Student: The target is a Bet v I/Major latex protein domain-containing protein from Acorus: MVAGVHTEEFTSTVSVEKLWKAGVDDAHNLLPTLLPHVITGVEVIEGSGGPGTLKKFTFTDVVEYKSLTDRVDIYDPANHLFKHSVVEGGLLGTKLKSLVFEIKVEAAGEGGCLVKVKAEYDSIDDSFPTAEEAAKITGNVVGMIKAVEGYLLAN

The starting nanobody is: EVQLVESGGGLVQPGGSLRLSCAASGFTFSDYLLAWYRQAPGKGRELVAGISTSGRTHYADSVKGRFTISRDNAKNTLYLQMNSLRPEDTAVYYCAAFDTSRGPISTDEHWGQGTLVTVSS

The two are predicted to dock like this:
């Protein structure tokens, strides 16, 4: 049984191609420089960006968990679709049995885009997550994408 | 309206101490991750220290052991105690607040105007 799904979307004046390149392809280089108060590093430990690629996020001591490892499940630059699973760390093993994110970037408006983020999760305890807690699960990914968006708008 | 106002900057001799304060208003202070950043002339802005909603702290290697970040949620105030100051600590120091209500990776950030710290040799 899928314990839950949470979705969130936002629009941007940044083009689909710019947001995809910075937010998906280059994110591992950008995020530690954009969010140094929470992210100390993002290391590609296996693979080169396609399915099966493993990325390890490490965090500052202000974050409750020290790291998580993320696996690419779908990398589809032609349709701007990116799907990835947490396979170690973070909330996995303490609150969640599984956690999968999907990012879709679509053209919108005059040269901008619509970013759609979906989290699919299966909880260890049926009382987690509340609606507020579920919003925080997607909020982490949205926050990362919005940091990249802010970088692109300033540069 | 969110406001962050830094104070306590000034001129100090190497080896001296200063205490920076950041008075916050317009938001629920206890829900925010707080940080001090600094920007030296001709350099990019860099993280100095951060403190979570639960009081967990993080320090840049260059200041660890010399600087202490703290927060007083009852007074809506963030502090930075700076000891053993060095000329390379000369910078404008900025207070920053990051809304964690939607997760620990911030989606909204607020910045103060900065306070100048000069450590003269």
């Amino acid at each position: 049984m899928v314990a839950g799904v949470h979705t969130e979307e936002f629009t941007s004046t940044v083009s689909v191609e710019k947001l995809w390149k910075a937010g998906v392809d280059d994110a591992h280089n950008l995020l530690p420089t954009l969010l140094p108060h929470v992210i100390t590093g993002v290391e590609v430990i296996e693979g080169s960006g396609g399915p099966g690629t493993l990325k390890k996020f490490t965090f500052t001591d202000v974050v409750e968990y020290k790291s998580l490892t993320d696996r690419v499940d779908i990398y589809d630059p032609a349709n701007h679709l990116f799907k990835h699973s947490v396979v170690e760390g973070g909330l996995l093993g303490t609150k969640l049995k599984s956690l999968v994110f999907e990012i879709k970037v679509e053209a919108a408006g005059e040269g901008g885009c619509l970013v759609k983020v979906k989290a699919e999760y299966d909880s260890i305890d049926d009382s987690f997550p509340t609606a507020e807690e579920a919003a925080k699960i997607t909020g982490n990914v949205v926050g990362m994408i919005k940091a990249v968006e802010g970088y692109l708008l300033a540069n | 309206e969110v406001q962050l106002v830094e104070s306590g900057g000034g001129l100090v001799q190497p080896g001296g101490s200063l205490r920076l304060s950041c008075a916050a208003s317009g938001f629920t202070f206890s829900d925010y991750l707080l940080a001090w950043y600094r920007q030296a002339p001709g350099k990019g802005r860099e993280l100095v220290a951060g403190i979570s909603t639960s009081g967990r702290t993080h320090y840049a290697d260059s200041v660890k052991g010399r600087f202490t970040i703290s927060r007083d949620n009852a007074k809506n105030t963030l502090y930075l105690q700076m000891n053993s100051l060095r000329p390379e600590d000369t910078a404008v120091y900025y207070c920053a607040a990051f809304d964690t209500s939607r997760g620990p990776i911030s989606t909204d950030e607020h910045w103060g105007q900065g306070t100048l710290v000069t450590v003269s040799s």

Tutor: Every structure and binding outcome here is computed, with nothing measured.

Student: Numbering each chain sequentially, what does the first step, R56W in the binder's CDR2, do?

Tutor: It is predicted to weaken binding. Arg56 lies against the target's loop residues Asp61, Val62 and Glu64, whereas tryptophan only grazes the first two. The binder's Thr107 also loses contact with target Gly143. A rigid ring may follow this acidic loop less well than a flexible, positive side chain does.

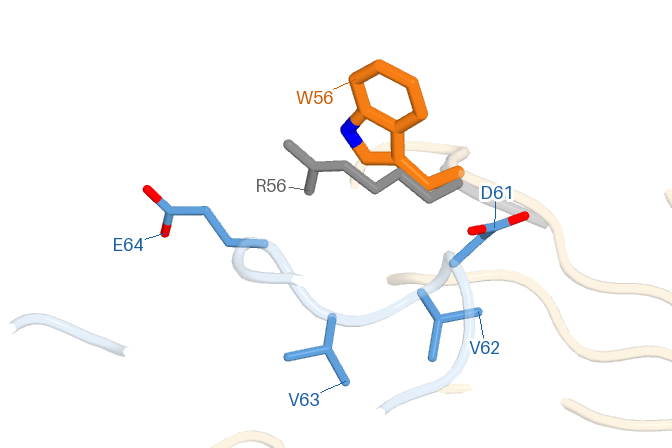
R56W beside target Asp61, Val62 and Glu64, with the old side chain gray, the new one orange and target residues blue. Throughout, dashed lines are the polar contacts of just the one model drawn; only those that persist from model to model count as bonds in the text.

Student: What about R56L at the same position?

Tutor: Predicted binding is essentially unchanged. Leucine gives up target Asp61 but still rests on Val62 and Glu64, while binder His58 picks up Asp61 and binder Thr107 reaches target Ala147. The positive charge therefore seems dispensable here. The starting design remains the parent sequence, on which the next substitutions are made.

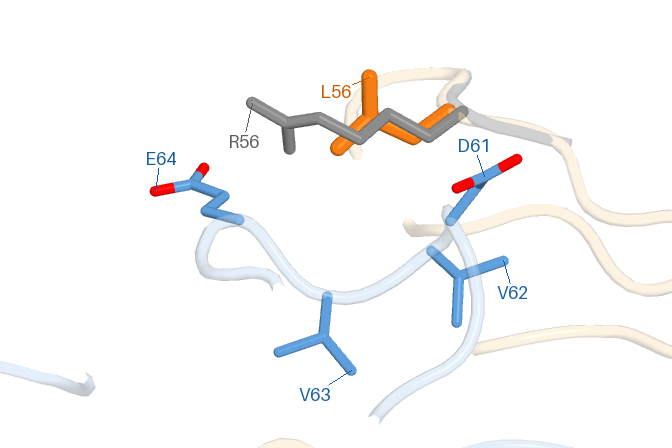
R56L with the target loop from Asp61 to Glu64.

Student: How do Y32N in CDR1 and T107Q in CDR3 fare together?

Tutor: The pair is predicted to strengthen binding, and both enter the parent sequence. Thr107 simply sits against Gly143 in a target helix. The longer Gln107 hydrogen-bonds to that helix at the Gly139 backbone and at Lys146, and lies along Val142 and Lys146. Its amide can both donate and accept hydrogen bonds, which suits these partners. Binder position 32 has no stable target contact before or after, so glutamine is the likelier contributor, though neither substitution is tested alone.

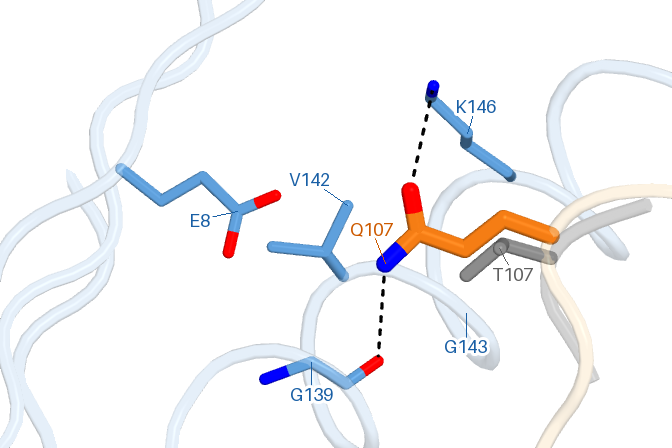
T107Q with target Gly139, Val142, Gly143 and Lys146.

Student: What happens with I51K and R56W, both in CDR2?

Tutor: They are predicted to weaken binding greatly. In the parent sequence, Ile51 brushes target Val62, while Arg56 rests on Val62 and hydrogen-bonds to the Asp61 backbone. The variant cannot be placed reliably on the target, so there are no new contacts to interpret. Tryptophan is already unfavorable alone in the starting design, and lysine may add to the cost by putting a charge where a nanobody usually keeps a hydrophobic residue.

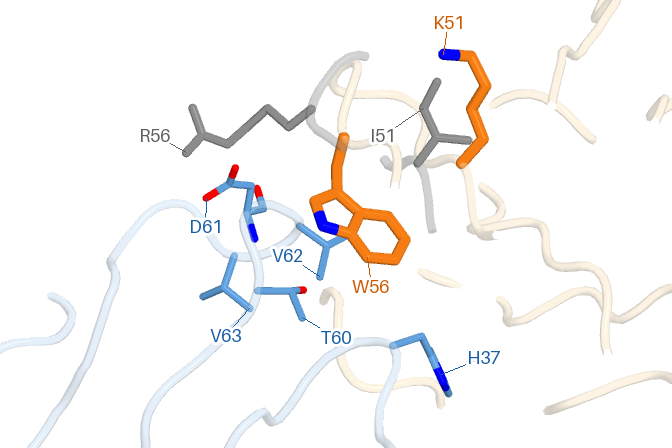
R56W and I51K with target His37 and Thr60 to Val63.

Student: And I51L in CDR2 with S106T in CDR3?

Tutor: This step is predicted to weaken binding. Leucine skims target Val62 just as isoleucine does, and threonine loses serine's faint contact with target Gly143. Elsewhere, the binder's framework Leu47 comes off target Pro36, and its Gln107 comes off target Val142. Even conservative substitutions can apparently disturb other contacts, but their separate effects are unknown.

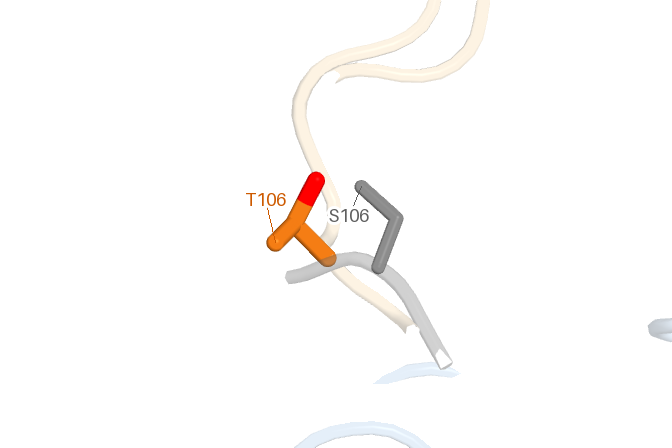
S106T, with no target residue near enough to be drawn.

Student: What comes of S54K in CDR2 plus Q107L?

Tutor: Predicted binding is much weaker. Ser54 has no lasting target contact, and Lys54 gains a salt bridge to target Glu64. Leu107, however, keeps only the contact with target Val142, losing the hydrogen bonds to Gly139 and Lys146. A plausible reading is that the new bridge cannot repay the loss of the amide, although the pair does not isolate either effect.

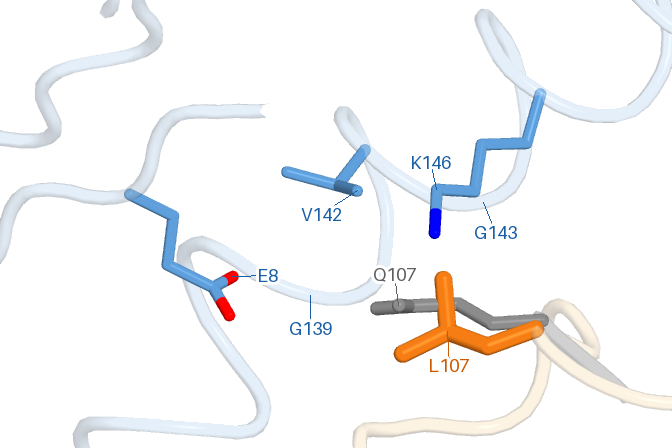
Q107L with target Gly139, Val142 and Lys146.

Student: What does S106M do alone?

Tutor: It is predicted to weaken binding sharply. Serine only grazes target Gly143, and methionine does no more than graze His37 and Gly143. The neighboring binder residue, Gln107, stops packing against target Lys146. The long side chain seems to add bulk without finding a place to settle.

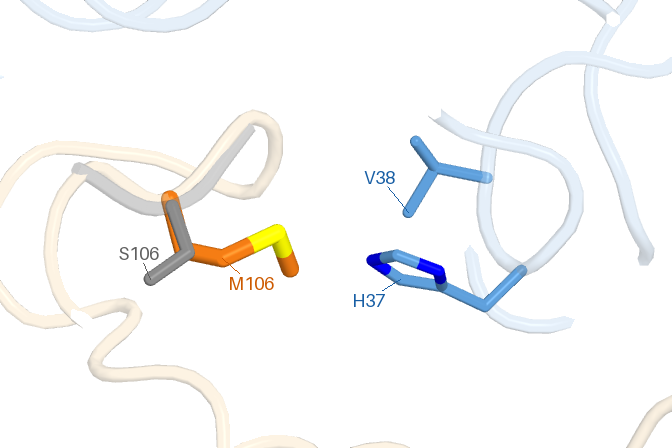
S106M near target His37 and Val38.

Student: How about G103E, also in CDR3?

Tutor: A large loss of binding is predicted. Gly103 lightly touches target Lys136 and Asn140, whereas glutamate meets Gly143 and forms a salt bridge with Lys146. Other contacts appear, including binder Ile105 with target Leu35. But Ile105 loses target Ile39 and its backbone hydrogen bond to Asn140, and binder Leu47 leaves target Pro36. The salt bridge appears to come at the expense of how CDR3 sits.

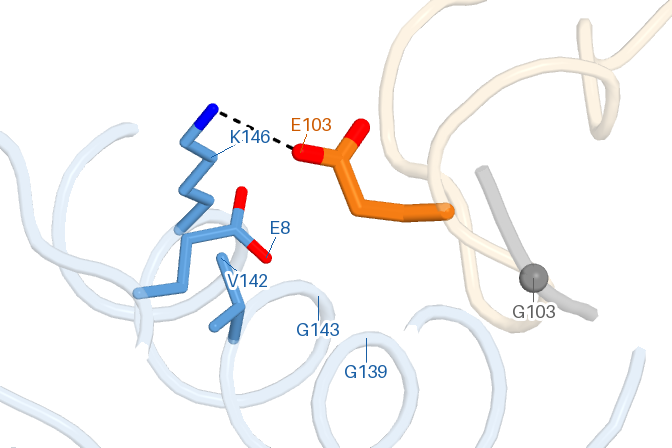
G103E with target Gly143 and Lys146, the old binder overlaid on the new pose.

Student: And G103P?

Tutor: That too is predicted to weaken binding greatly. Proline settles against target Ala135 and the binder shifts. Binder Arg56 and His58 gain contacts with target Val63 and Asp61, respectively, but binder Arg102 loses its salt bridge to target Glu8, and Ile105 leaves target Val38 and Ile39. Both replacements disturb Ile105, suggesting that the loop needs glycine's small size or backbone freedom.

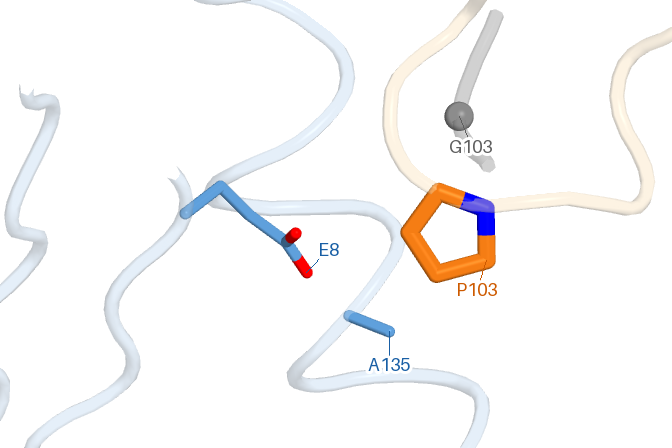
G103P with target Glu8 and Ala135, the old binder overlaid on the new pose.

Student: What is the effect of T57V in CDR2?

Tutor: Predicted binding stays about level, so the parent sequence keeps threonine. The two side chains are similar in shape, and each only skims target Asp61 and Val62. The hydroxyl seems to contribute little.

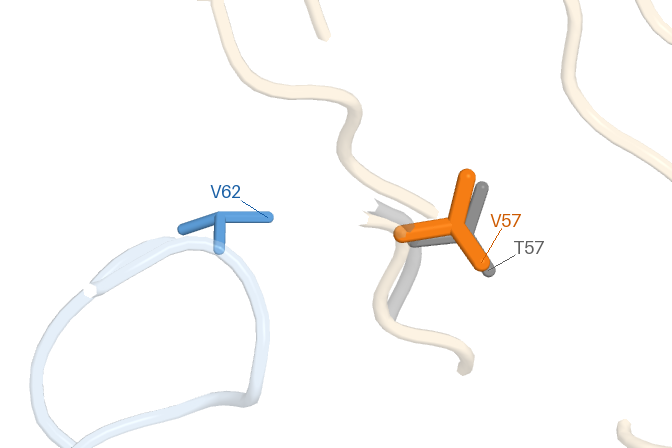
T57V beside target Val62.

Student: What about S52L in CDR2 together with Q107F?

Tutor: Together they are predicted to weaken binding severely. In the parent sequence, Ser52 rests on target Val62 and Gln107 hydrogen-bonds to target Gly139 and Lys146. No trustworthy arrangement emerges for the variant. A phenylalanine side chain cannot make those bonds, and leucine might crowd Val62, but the cause remains unresolved.

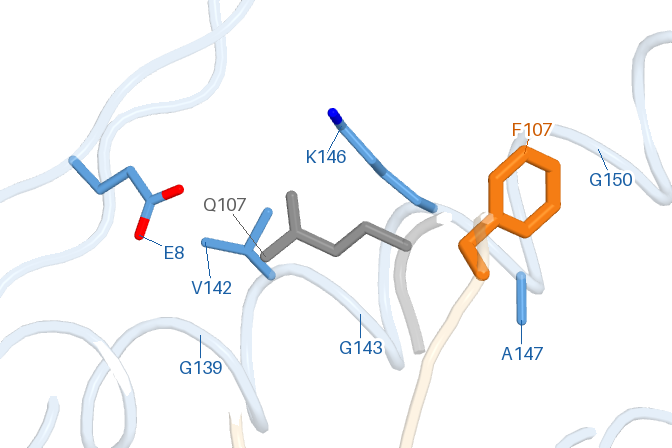
Q107F with target Gly139, Val142 and Lys146, the variant overlaid on the earlier design's pose.

Student: How does S106P turn out?

Tutor: It is predicted to strengthen binding and joins the parent sequence. In place of serine's glancing contact with target Gly143, proline nestles against the hydrophobic Val38 in a target loop. Binder Arg56 regains target Glu64, while Gln107 loses its packing against target Lys146. That same loss accompanies methionine, so it hardly explains methionine's result alone. Proline's compact ring may fit this spot and steady CDR3 in a way that threonine and methionine cannot.

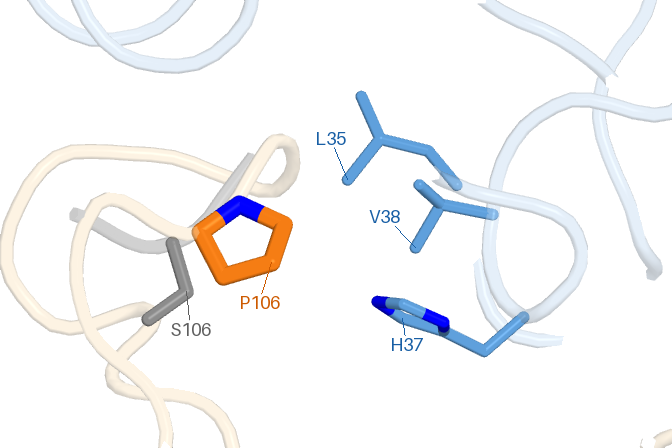
S106P with target Leu35, His37 and Val38.

Student: What does R56V do in this parent sequence?

Tutor: The substitution is predicted to weaken binding markedly. Valine contacts target Asp61 and Val62, but loses arginine's hydrogen bond to the Asp61 backbone and its reach to Glu64. Since leucine is tolerated in the starting design, valine's shortness or its branching next to the backbone is a likelier problem than the missing charge alone.

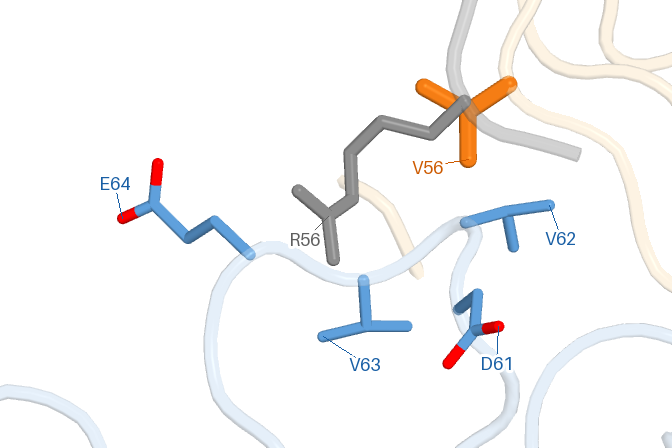
R56V with target Asp61, Val62, Val63 and Glu64.

Student: And R56Y combined with R102S in CDR3?

Tutor: Much weaker binding is predicted. Tyr56 merely brushes target Asp61 and Val62, echoing tryptophan, and the backbone hydrogen bond disappears. Ser102 trades the salt bridge with target Glu8 for faint contacts along the helix between Ala135 and Asn140. Binder Gln107 gains a hydrogen bond to target Lys146, apparently too little to compensate. Either arginine could account for the decline.

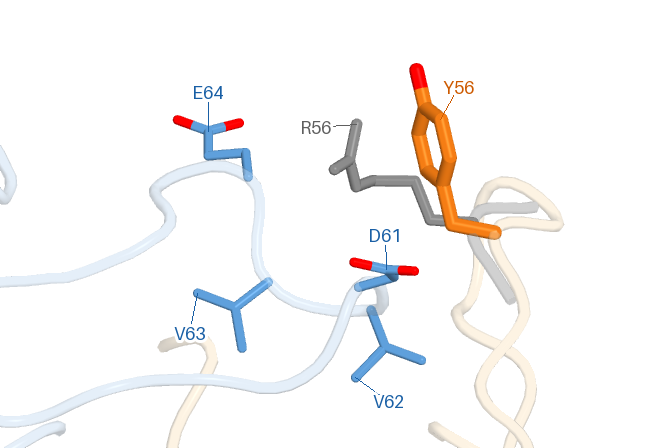
R56Y with the target loop from Asp61 to Glu64.

Student: What follows from S52I with T57V?

Tutor: There is no appreciable change in predicted binding, and neither is carried forward. Ile52 leans on target Val62 as serine does, and Val57 stays at the fringe of Asp61 and Val62. Position 52 thus seems able to hold a larger residue. That points toward Q107F in the earlier pair, though isoleucine and leucine differ in shape.

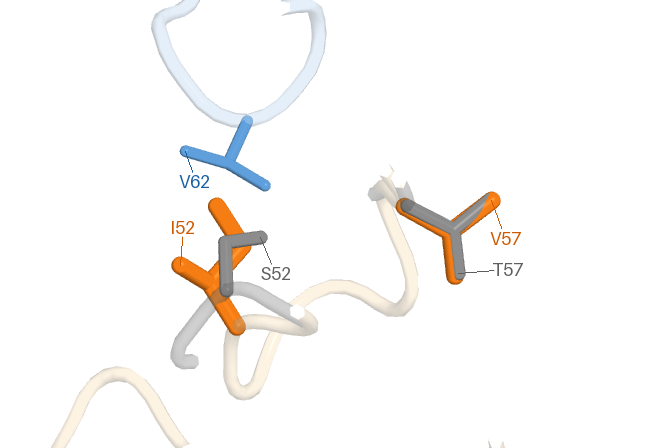
S52I and T57V beside target Val62.

Student: What does P104F in CDR3 do?

Tutor: It is predicted to strengthen binding and is kept. Pro104 contacts target Val63 and Asn140. Phenylalanine retains both, reaches Phe59 and Tyr65, and adds a hydrogen bond from its backbone to Asn140. Binder Pro106 loses target Val38, but the larger ring's fit against two aromatic residues probably outweighs that.

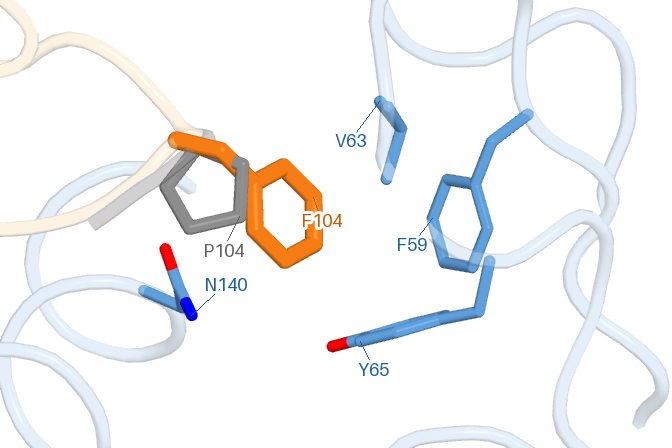
P104F with target Phe59, Val63, Tyr65 and Asn140.

Student: Which design is best overall?

Tutor: The one carrying Y32N, P104F, S106P and T107Q. It is predicted to bind far more strongly than the start, with a confidently modelled interface. Its sequence is: EVQLVESGGGLVQPGGSLRLSCAASGFTFSDNLLAWYRQAPGKGRELVAGISTSGRTHYADSVKGRFTISRDNAKNTLYLQMNSLRPEDTAVYYCAAFDTSRGFIPQDEHWGQGTLVTVSS

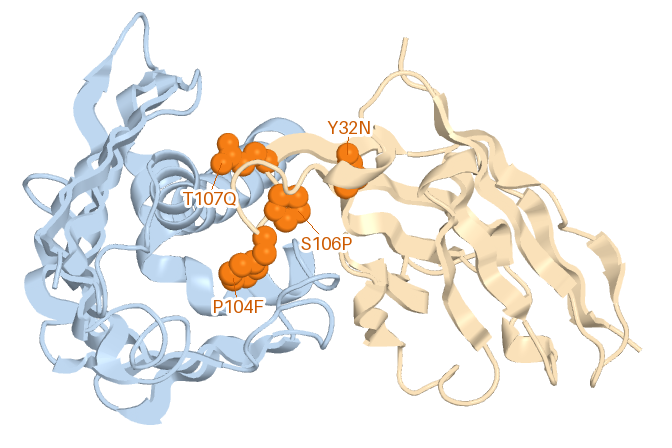
The whole final complex, with the target pale blue, the binder pale orange and side chains that differ from the start as orange spheres.

Student: So what does this target want from a binder?

Tutor: The predictions favor a CDR3 that joins the target's helix to the nearby loops. That means an aromatic ring at 104 against target Phe59 and Tyr65, and a hydrophobic Ile105 against Val38, Ile39 and Met144, with both binder backbones bonded to Asn140. They also favor proline at 106, which ends up against target Leu35 and His37, and a long polar side chain at 107 for Gly139 and Lys146.

In CDR2, arginine at 56 suits the backbone of target Asp61 and Val63, with binder Ser52 on Val62 and His58 on Thr60. Binder Leu33, Tyr37, Leu47 and Phe98 surround target His37, though no substitution tests them. Arg102's value is uncertain, since it finishes near the like charge of target Lys146, without its salt bridge.

The predictions disfavor replacing Gly103, methionine at 106, and valine or aromatic rings at 56. Hydrophobic residues at 107 also look unfavorable, though only paired substitutions support that. A new salt bridge is not expected to help when existing hydrogen bonds and packing are lost along with it.